An antibody Fv against a Thalassotalea DUF3718 protein

The starting design is an antibody Fv modelled against a DUF3718 domain-containing protein from Thalassotalea, possibly just one domain of it. Every structure and binding effect described here is a computational prediction, not a measurement.

Target: MKNIIISASIIVLSLTFAPQSNASSIAQSLCEFVNVDNKVRLRSFLKANKLKVRNVFNSTSCNGQNLLEFAAQRNATETGTMIIRKLSKTIVKNNLAVLSSTSLSSVAEQRVNG

Starting design: VH: QVKLVESGGGVVQPGRSLRLSCEASGFTIKDHFIHWVRQAPGKGLEWVAVINGNGEFEYYADSVKGRFTISRDNSKNTVFMQMDSLRAEDTAVYYCHRRFFSGNGIIAYWGQGTLVTVSS VL: DIQMTQSPSTLSASVGDRVTITCRASQFIYGNLAWYQQKPGKAPKLLIYKNDKLASGVPSRFSGSGSETHFTLTISSLQPDDVATYYCQELYNFPHTFGQGTKVEIK

This is the structural model for those sequences.
């Protein structure tokens, strides 16, 4: 059953950006997959749309936060780990303050060191 | 049992140096951030510095930047803080501190603290 | 740096009273806030993390709430064991700044 129309709950402000392009739609989907911590759907979505997290990170905002900040807020261990491993060391390093106090602390540490 | 034990505090004159140690037991510090937090007598808590697991990331509060150096020796399971050019306002109990996320929540560990007194 | 402003600085209440301590951040911290309890001569103890989540082993009379820049710690029924100084701390940016503290006393 597709009652995960959680898409219905996130909606909100797309009115002003209706013809803006797929960027808003992509960001909404990424935010939702992190919100529910669904790694399988995130991976499938990225593949189906030929997207790399590194390439969409700067244009993705989730409730005013970047994707790492949102993953930390949601304690999204599965999707957050996947995202951290695909982002540059510099991006992860710039978010260590918020990541260091979450379930993502160890994987963020490993990414920055490796 | 997880423990953090600070040592190296004492009484020194302004301009002198001290080196604090924080020895961990019950876990290995290799993959963890370790923080220093201080508290002047009768005052509030002040965050001082952090170091990451391999020591290549460090961050300092502005009040100590350039004078304090945090470091680690993972073979001794110990974090150090070298405190140079000490000033009267550095007088405080110094705690080492770690946060750990266990899946269900964050557990915070603190040492007992070590007193540094900087006075003439 | 993010400034964290606590109020009041001192609070006296009777056993059984509801106690509220506030903490204001100088910018949005997106719920990245912790509350600590510190008794004289002891290291701080974590009470609340991520704004409203109770740390392990902390009595349910403690709760955290708030959003954006305004946060509160509530003790629903003050007990003698709750006499302590309380600190908020933001965990959003380095340095992880503490509030100035609130000393809670019993009348």
């Amino acid at each position: 059953m597709k009652n995960i129309i959680i898409s219905a709950s996130i909606i909100v402000l797309s009115l002003t950006f209706a013809p803006q392009s797929n960027a808003s739609s992509i960001a909404q989907s990424l935010c939702e997959f992190v919100n529910v911590d669904n790694k399988v759907r995130l991976r499938s979505f990225l593949k189906a749309n030929k997207l790399k997290v590194r390439n969409v990170f700067n244009s993705t905002s989730c409730n005013g936060q970047n994707l790492l900040e949102f993953a930390a807020q949601r304690n999204a261990t599965e999707t957050g780990t996947m995202i951290i491993r695909k982002l540059s060391k510099t991006i992860v390093k710039n978010n260590l303050a918020v990541l260091s106090s979450t379930s993502l602390s160890s994987v963020a540490e490993q990414r920055v060191n490796g | 049992q997880v423990k953090l034990v600070e040592s190296g505090g004492g009484v020194v004159q302004p301009g002198r140096s001290l080196r604090l140690s924080c020895e961990a037991s019950g876990f290995t510090i290799k993959d963890h951030f370790i923080h220093w937090v201080r508290q002047a007598p009768g005052k509030g808590l002040e965050w001082v510095a952090v170091i990451n697991g391999n020591g290549e990331f460090e961050y300092y509060a502005d009040s100590v930047k350039g004078r304090f150096t945090i470091s680690r020796d993972n073979s001794k399971n110990t974090v150090f803080m070298q405190m140079d050019s000490l000033r009267a306002e550095d007088t405080a109990v110094y705690y080492c501190h770690r946060r750990f996320f266990s899946g269900n929540g964050i557990i915070a560990y603190w040492g007992q603290g070590t007193l540094v007194t900087v006075s003439s | 740096d993010i400034q964290m402003t606590q109020s009041p600085s001192t609070l006296s209440a009777s056993v059984g009273d509801r106690v509220t301590i506030t903490c204001r951040a100088s910018q949005f911290i997106y719920g990245n806030l912790a509350w600590y309890q510190q008794k004289p001569g002891k290291a701080p103890k974590l009470l609340i993390y991520k704004n409203d989540k109770l740390a392990s082993g902390v009595p349910s009379r403690f709760s955290g709430s708030g959003s954006e820049t305004h946060f509160t710690l509530t003790i629903s029924s003050l007990q003698p064991d709750d006499v302590a100084t309380y600190y908020c701390q933001e965990l959003y940016n380095f340095p992880h700044t503490f509030g100035q503290g609130t000393k809670v006393e019993i009348k």

Numbering is sequential along each chain; H: and L: mark the binder's heavy and light chains, and unprefixed residues are the target's. CDR-H2 sits against helical Glu109 and Asn113, while CDR-H3 reaches the loop residues Asn75 and Ser101 to Ser103. The light chain spans Gly64, Gln65, Glu69, Ala72 and Leu96 to Val98. Each step starts from the best design so far and is compared with it.

The first step pairs H:Asn54Ala in CDR-H2 with L:His96Phe in CDR-L3. The asparagine hydrogen-bonds to Asn113 and, through its backbone, Glu109; the histidine bonds to the Ala97 backbone. Given both swaps, the model expects improved binding, and they are carried forward. Those bonds disappear, leaving alanine against Asn113 and phenylalanine against Ala97. Nonpolar packing may compensate, though neither swap can be credited alone.

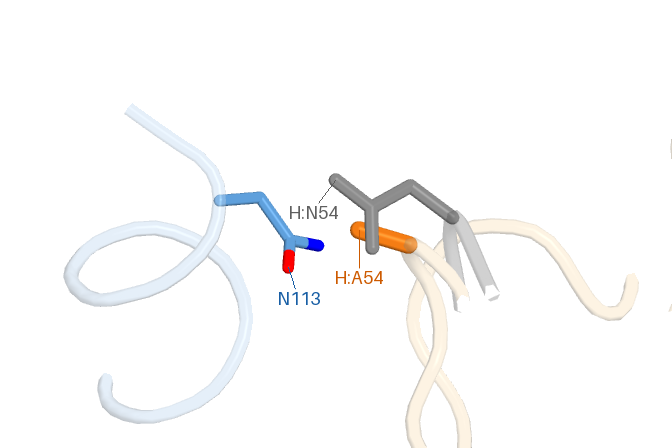
H:Asn54Ala beside Asn113, with the old side chain gray, the new one orange and target residues blue. Only one of the repeated predictions is pictured each time, with dashes for its possible hydrogen bonds; the text counts only contacts that most of the models share.

Next comes L:Asn32Ser in CDR-L1, where the asparagine only grazes Val98. The variant is predicted to bind far worse and is dropped. It yields no reliable pose, and so faint a contact does not explain the loss.

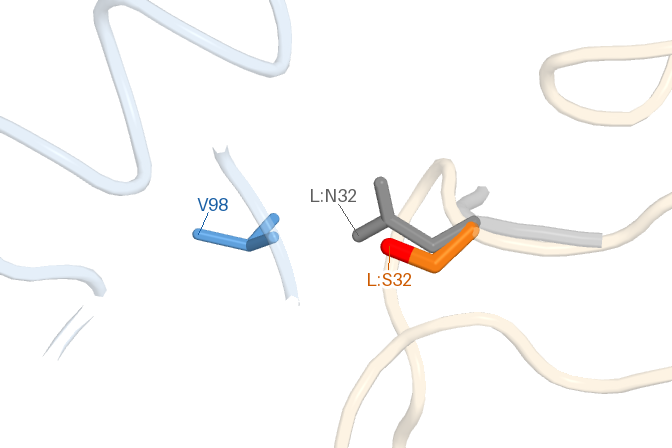
L:Asn32Ser near Val98, laid onto the earlier design's pose.

L:Tyr30Pro replaces a CDR-L1 ring that rests on Gln65. With it applied, predicted binding is greatly reduced, so tyrosine stays. The model cannot place this variant confidently. Proline removes the aromatic surface and constrains the backbone, either of which could unsettle the loop.

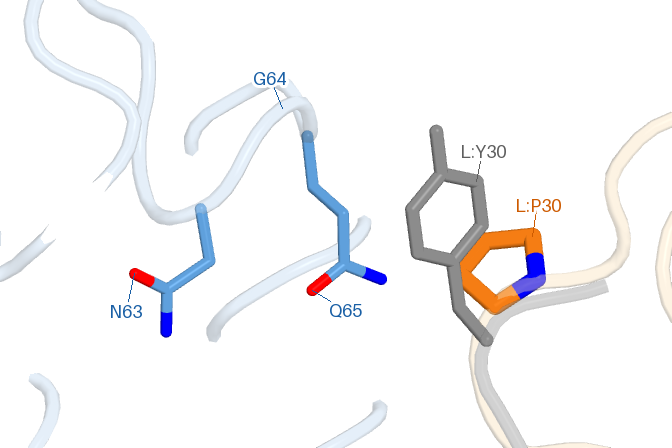
L:Tyr30Pro near Asn63, Gly64 and Gln65.

In CDR-L3, L:Tyr92Val comes with L:Phe96Val. The tyrosine hydrogen-bonds to Glu69 and lies against it and Val98; the phenylalanine covers Ala97. The model expects sharply diminished binding, and both are discarded. No dependable pose emerges. Valine probably lacks the reach of a ring, but this step cannot divide the blame.

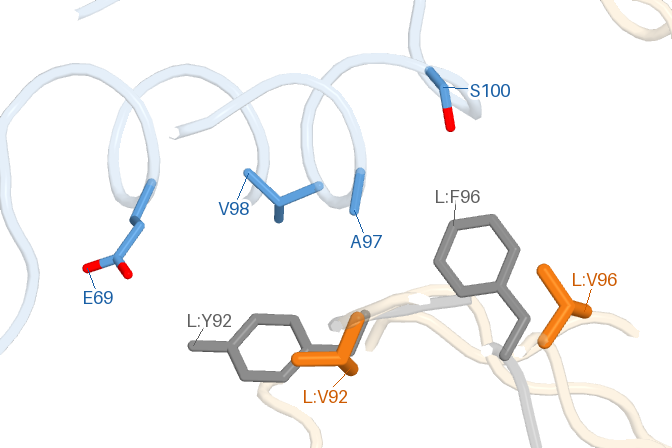
L:Tyr92Val and L:Phe96Val with Glu69, Ala97, Val98 and Ser100.

L:Phe96Glu changes the ring on Ala97 by itself. This variant is computed to bind far worse and is set aside, without a trustworthy pose. A carboxylate probably pays heavily to shed water beside a methyl group, where histidine and phenylalanine were accommodated.

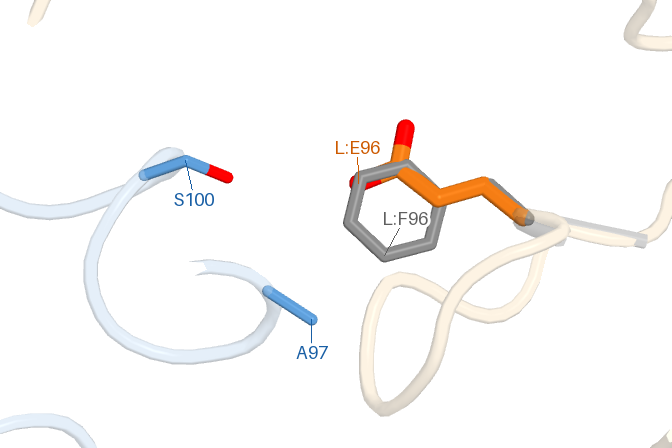
L:Phe96Glu near Ala97 and Ser100, laid onto the earlier design's pose.

H:Ile106Ala shortens a CDR-H3 side chain that just brushes Ser101. Predicted binding is roughly maintained, and isoleucine stays. Alanine makes no lasting target contact. H:Phe101 lets go of the target while H:Phe100 settles on Thr102 and Ser103 and H:Arg99 bonds to Ser101, so the gains may offset the losses.

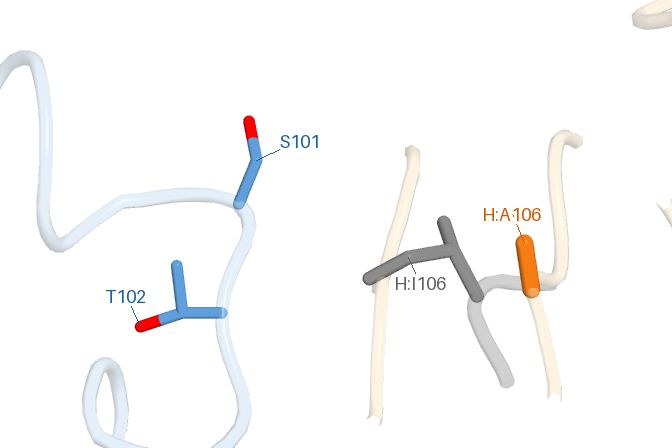
H:Ile106Ala near Ser101 and Thr102.

H:Phe101Glu, also in CDR-H3, replaces a ring lying against Asn75, Thr102 and Ser103. The model expects improved binding, and the swap is kept. Glutamate still touches Asn75, and its backbone now hydrogen-bonds to the backbones of Ser101 and Ser103. A flexible, polar side chain may let the loops pair more closely; no salt bridge appears.

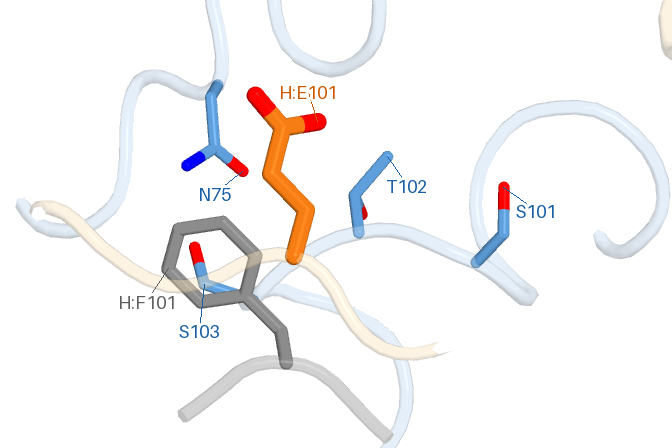
H:Phe101Glu with Asn75, Ser101, Thr102 and Ser103.

The following step combines H:Asn52Ile, at a CDR-H2 residue resting on Glu109, with H:Glu101Val, at the glutamate just introduced. The variant is predicted to bind far worse and is dropped. Isoleucine still meets Glu109, but valine touches only Thr102, without the backbone pairing. Greasy, branched side chains may suit these polar sites poorly, though their effects are not separated.

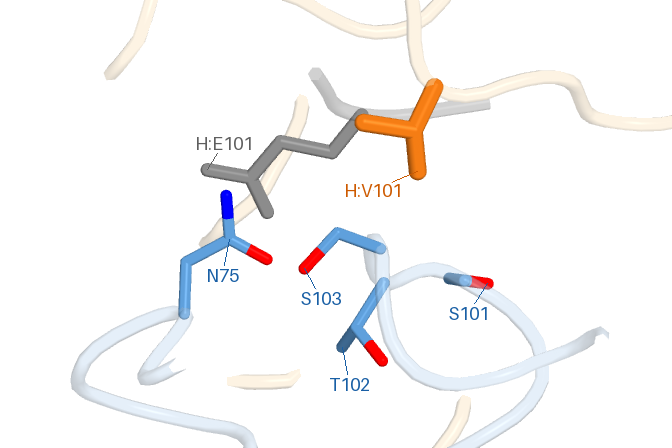
H:Glu101Val with Asn75, Ser101, Thr102 and Ser103.

H:Phe33Trp in CDR-H1 arrives with L:Gly31Thr in CDR-L1. The phenylalanine contacts Ser100 and Ser105, and the glycine skims Gln73. With both applied, predicted binding is enhanced, and the pair is adopted. Tryptophan lies on Leu96 and Ser100, threonine still hardly meets Gln73, and H:Ala54 gains contact with Glu109. A broader ring against leucine is a plausible cause, but it is never tested alone.

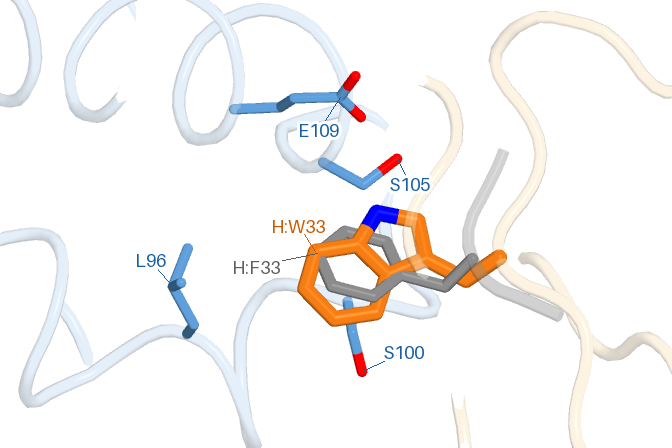
H:Phe33Trp with Leu96, Ser100, Ser105 and Glu109.

H:Asn52Ser revisits the asparagine resting on Glu109. The model expects improved binding, so serine is carried forward. It hydrogen-bonds to Glu109, as the backbones of H:Gly55 and H:Glu56 now do, and H:Trp33 reaches Ser105. A small hydroxyl side chain seems to let the loop close around the carboxylate, as bulkier asparagine and isoleucine may not.

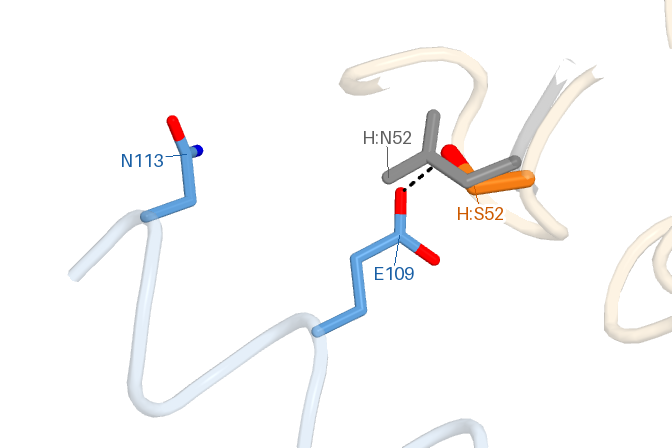
H:Asn52Ser with Glu109 and Asn113.

L:Tyr92Val now appears alone, removing the ring that bonds to Glu69 and leans on Val98. The variant is computed to bind far worse and is rejected. Valine scarcely reaches Ala97 and Val98, and CDR-H3 loses bonds to Ser103 and Asn75. The tyrosine apparently steadies the wider interface, and its removal could suffice to explain the earlier double-valine result.

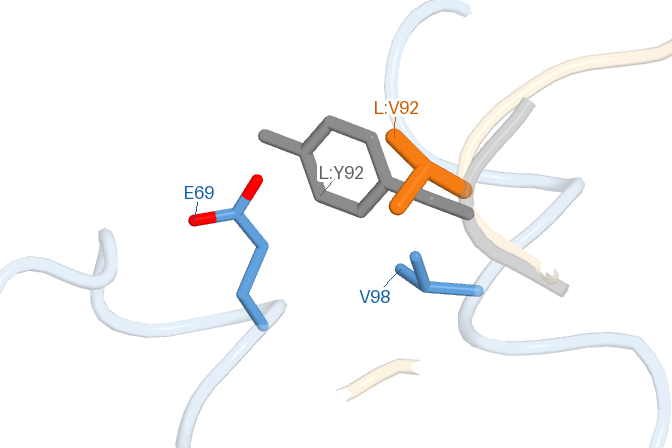
L:Tyr92Val near Glu69 and Val98.

H:Gly53Ser alters a CDR-H2 residue whose backbone bonds to Glu109. Predicted binding is about the same, and glycine remains. Serine keeps that bond, presumably because it needs no side chain; elsewhere, H:Ser52 packs against Glu109 and H:Ser102 loses its bond to Asn75.

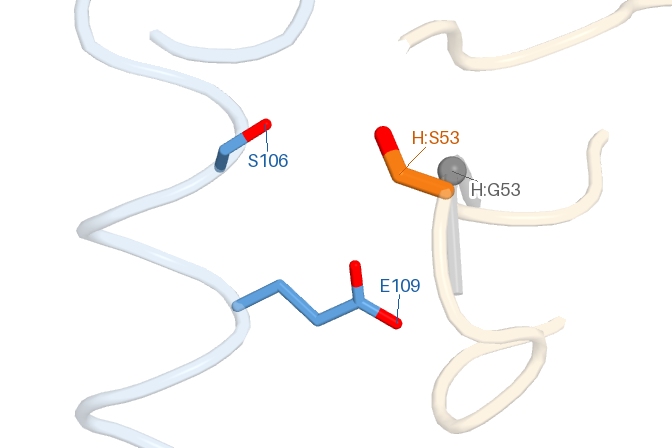
H:Gly53Ser near Ser106 and Glu109.

H:Gly55Tyr is paired with L:Tyr30Leu. The glycine's backbone bonds to Glu109, while the tyrosine at this stage bonds to the Gly64 backbone and covers Gly64 and Gln65. The model expects greatly diminished binding, and neither is kept. H:Tyr55 retains its bond and touches Asn113, but H:Glu56 and H:Phe57 leave Glu109, and leucine holds only Gln65. Crowding in CDR-H2, the missing hydroxyl, or both could be responsible.

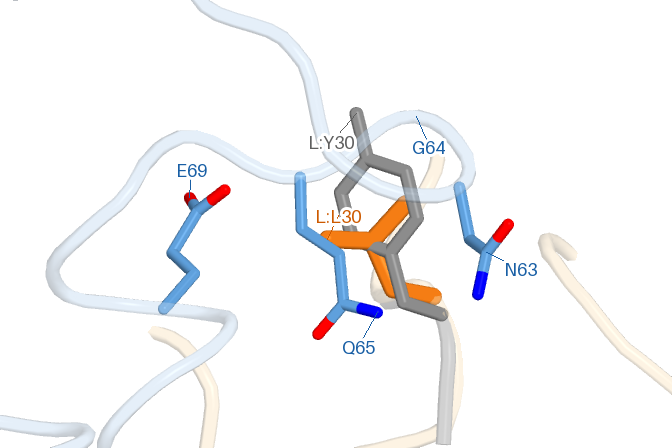
L:Tyr30Leu with Asn63, Gly64, Gln65 and Glu69.

L:Lys50Met in CDR-L2 comes with L:Asn93Val in CDR-L3. The lysine lies along Gln73 and bonds to the backbones of Ala72 and Gln73; the asparagine grazes Ala97. The variant is predicted to bind worse and is dropped. Methionine keeps the packing without the bonds, valine remains peripheral, and H:Glu101 loses its pairing with Ser103. Losing lysine's amine is the likelier cause, though it is not isolated.

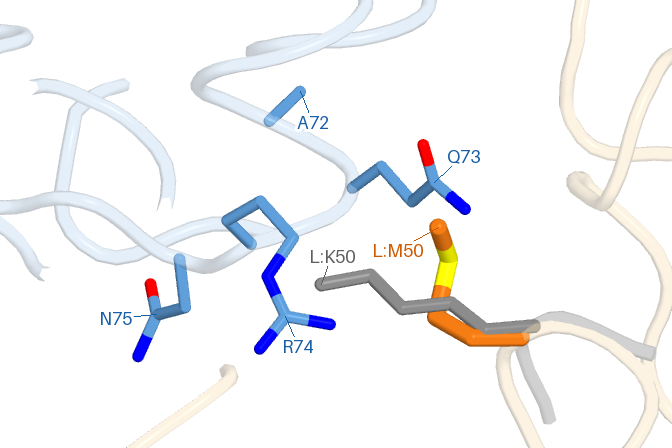
L:Lys50Met with Ala72, Gln73, Arg74 and Asn75.

The best design overall carries H:Phe33Trp, H:Asn52Ser, H:Asn54Ala, H:Phe101Glu, L:Gly31Thr and L:His96Phe. It is predicted to bind far better than the start, with a confidently modelled interface.

Final design: VH: QVKLVESGGGVVQPGRSLRLSCEASGFTIKDHWIHWVRQAPGKGLEWVAVISGAGEFEYYADSVKGRFTISRDNSKNTVFMQMDSLRAEDTAVYYCHRRFESGNGIIAYWGQGTLVTVSS VL: DIQMTQSPSTLSASVGDRVTITCRASQFIYTNLAWYQQKPGKAPKLLIYKNDKLASGVPSRFSGSGSETHFTLTISSLQPDDVATYYCQELYNFPFTFGQGTKVEIK

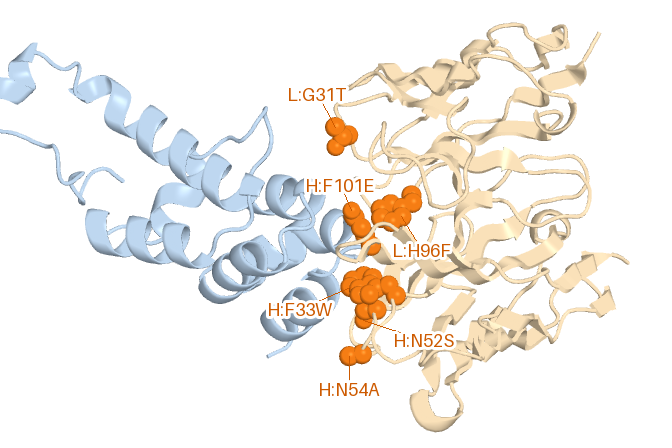
The final complex, target pale blue and binder pale orange, with side chains that differ from the start as orange spheres.

The predictions favor small residues from H:Ser52 to H:Gly55, offering a hydroxyl and backbone hydrogen bonds to Glu109, and polar H:Glu101, whose backbone pairs with Ser101 and Ser103. Around the nonpolar stretch from Leu96 to Val98 they favor aromatic rings: H:Trp33, H:Phe57, L:Phe94, L:Phe96 and especially L:Tyr92, which also reaches Glu69. Exposed target backbone appears to want donors, with L:Tyr30 at Gly64 and L:Lys50 at Ala72 and Gln73.

They disfavor negative charge beside Ala97, valine in place of L:Tyr92, proline in place of L:Tyr30 and serine in place of L:Asn32, however slight its contact. On the weaker evidence of paired swaps, they also argue against crowding CDR-H2 or replacing the polar contacts with purely greasy ones.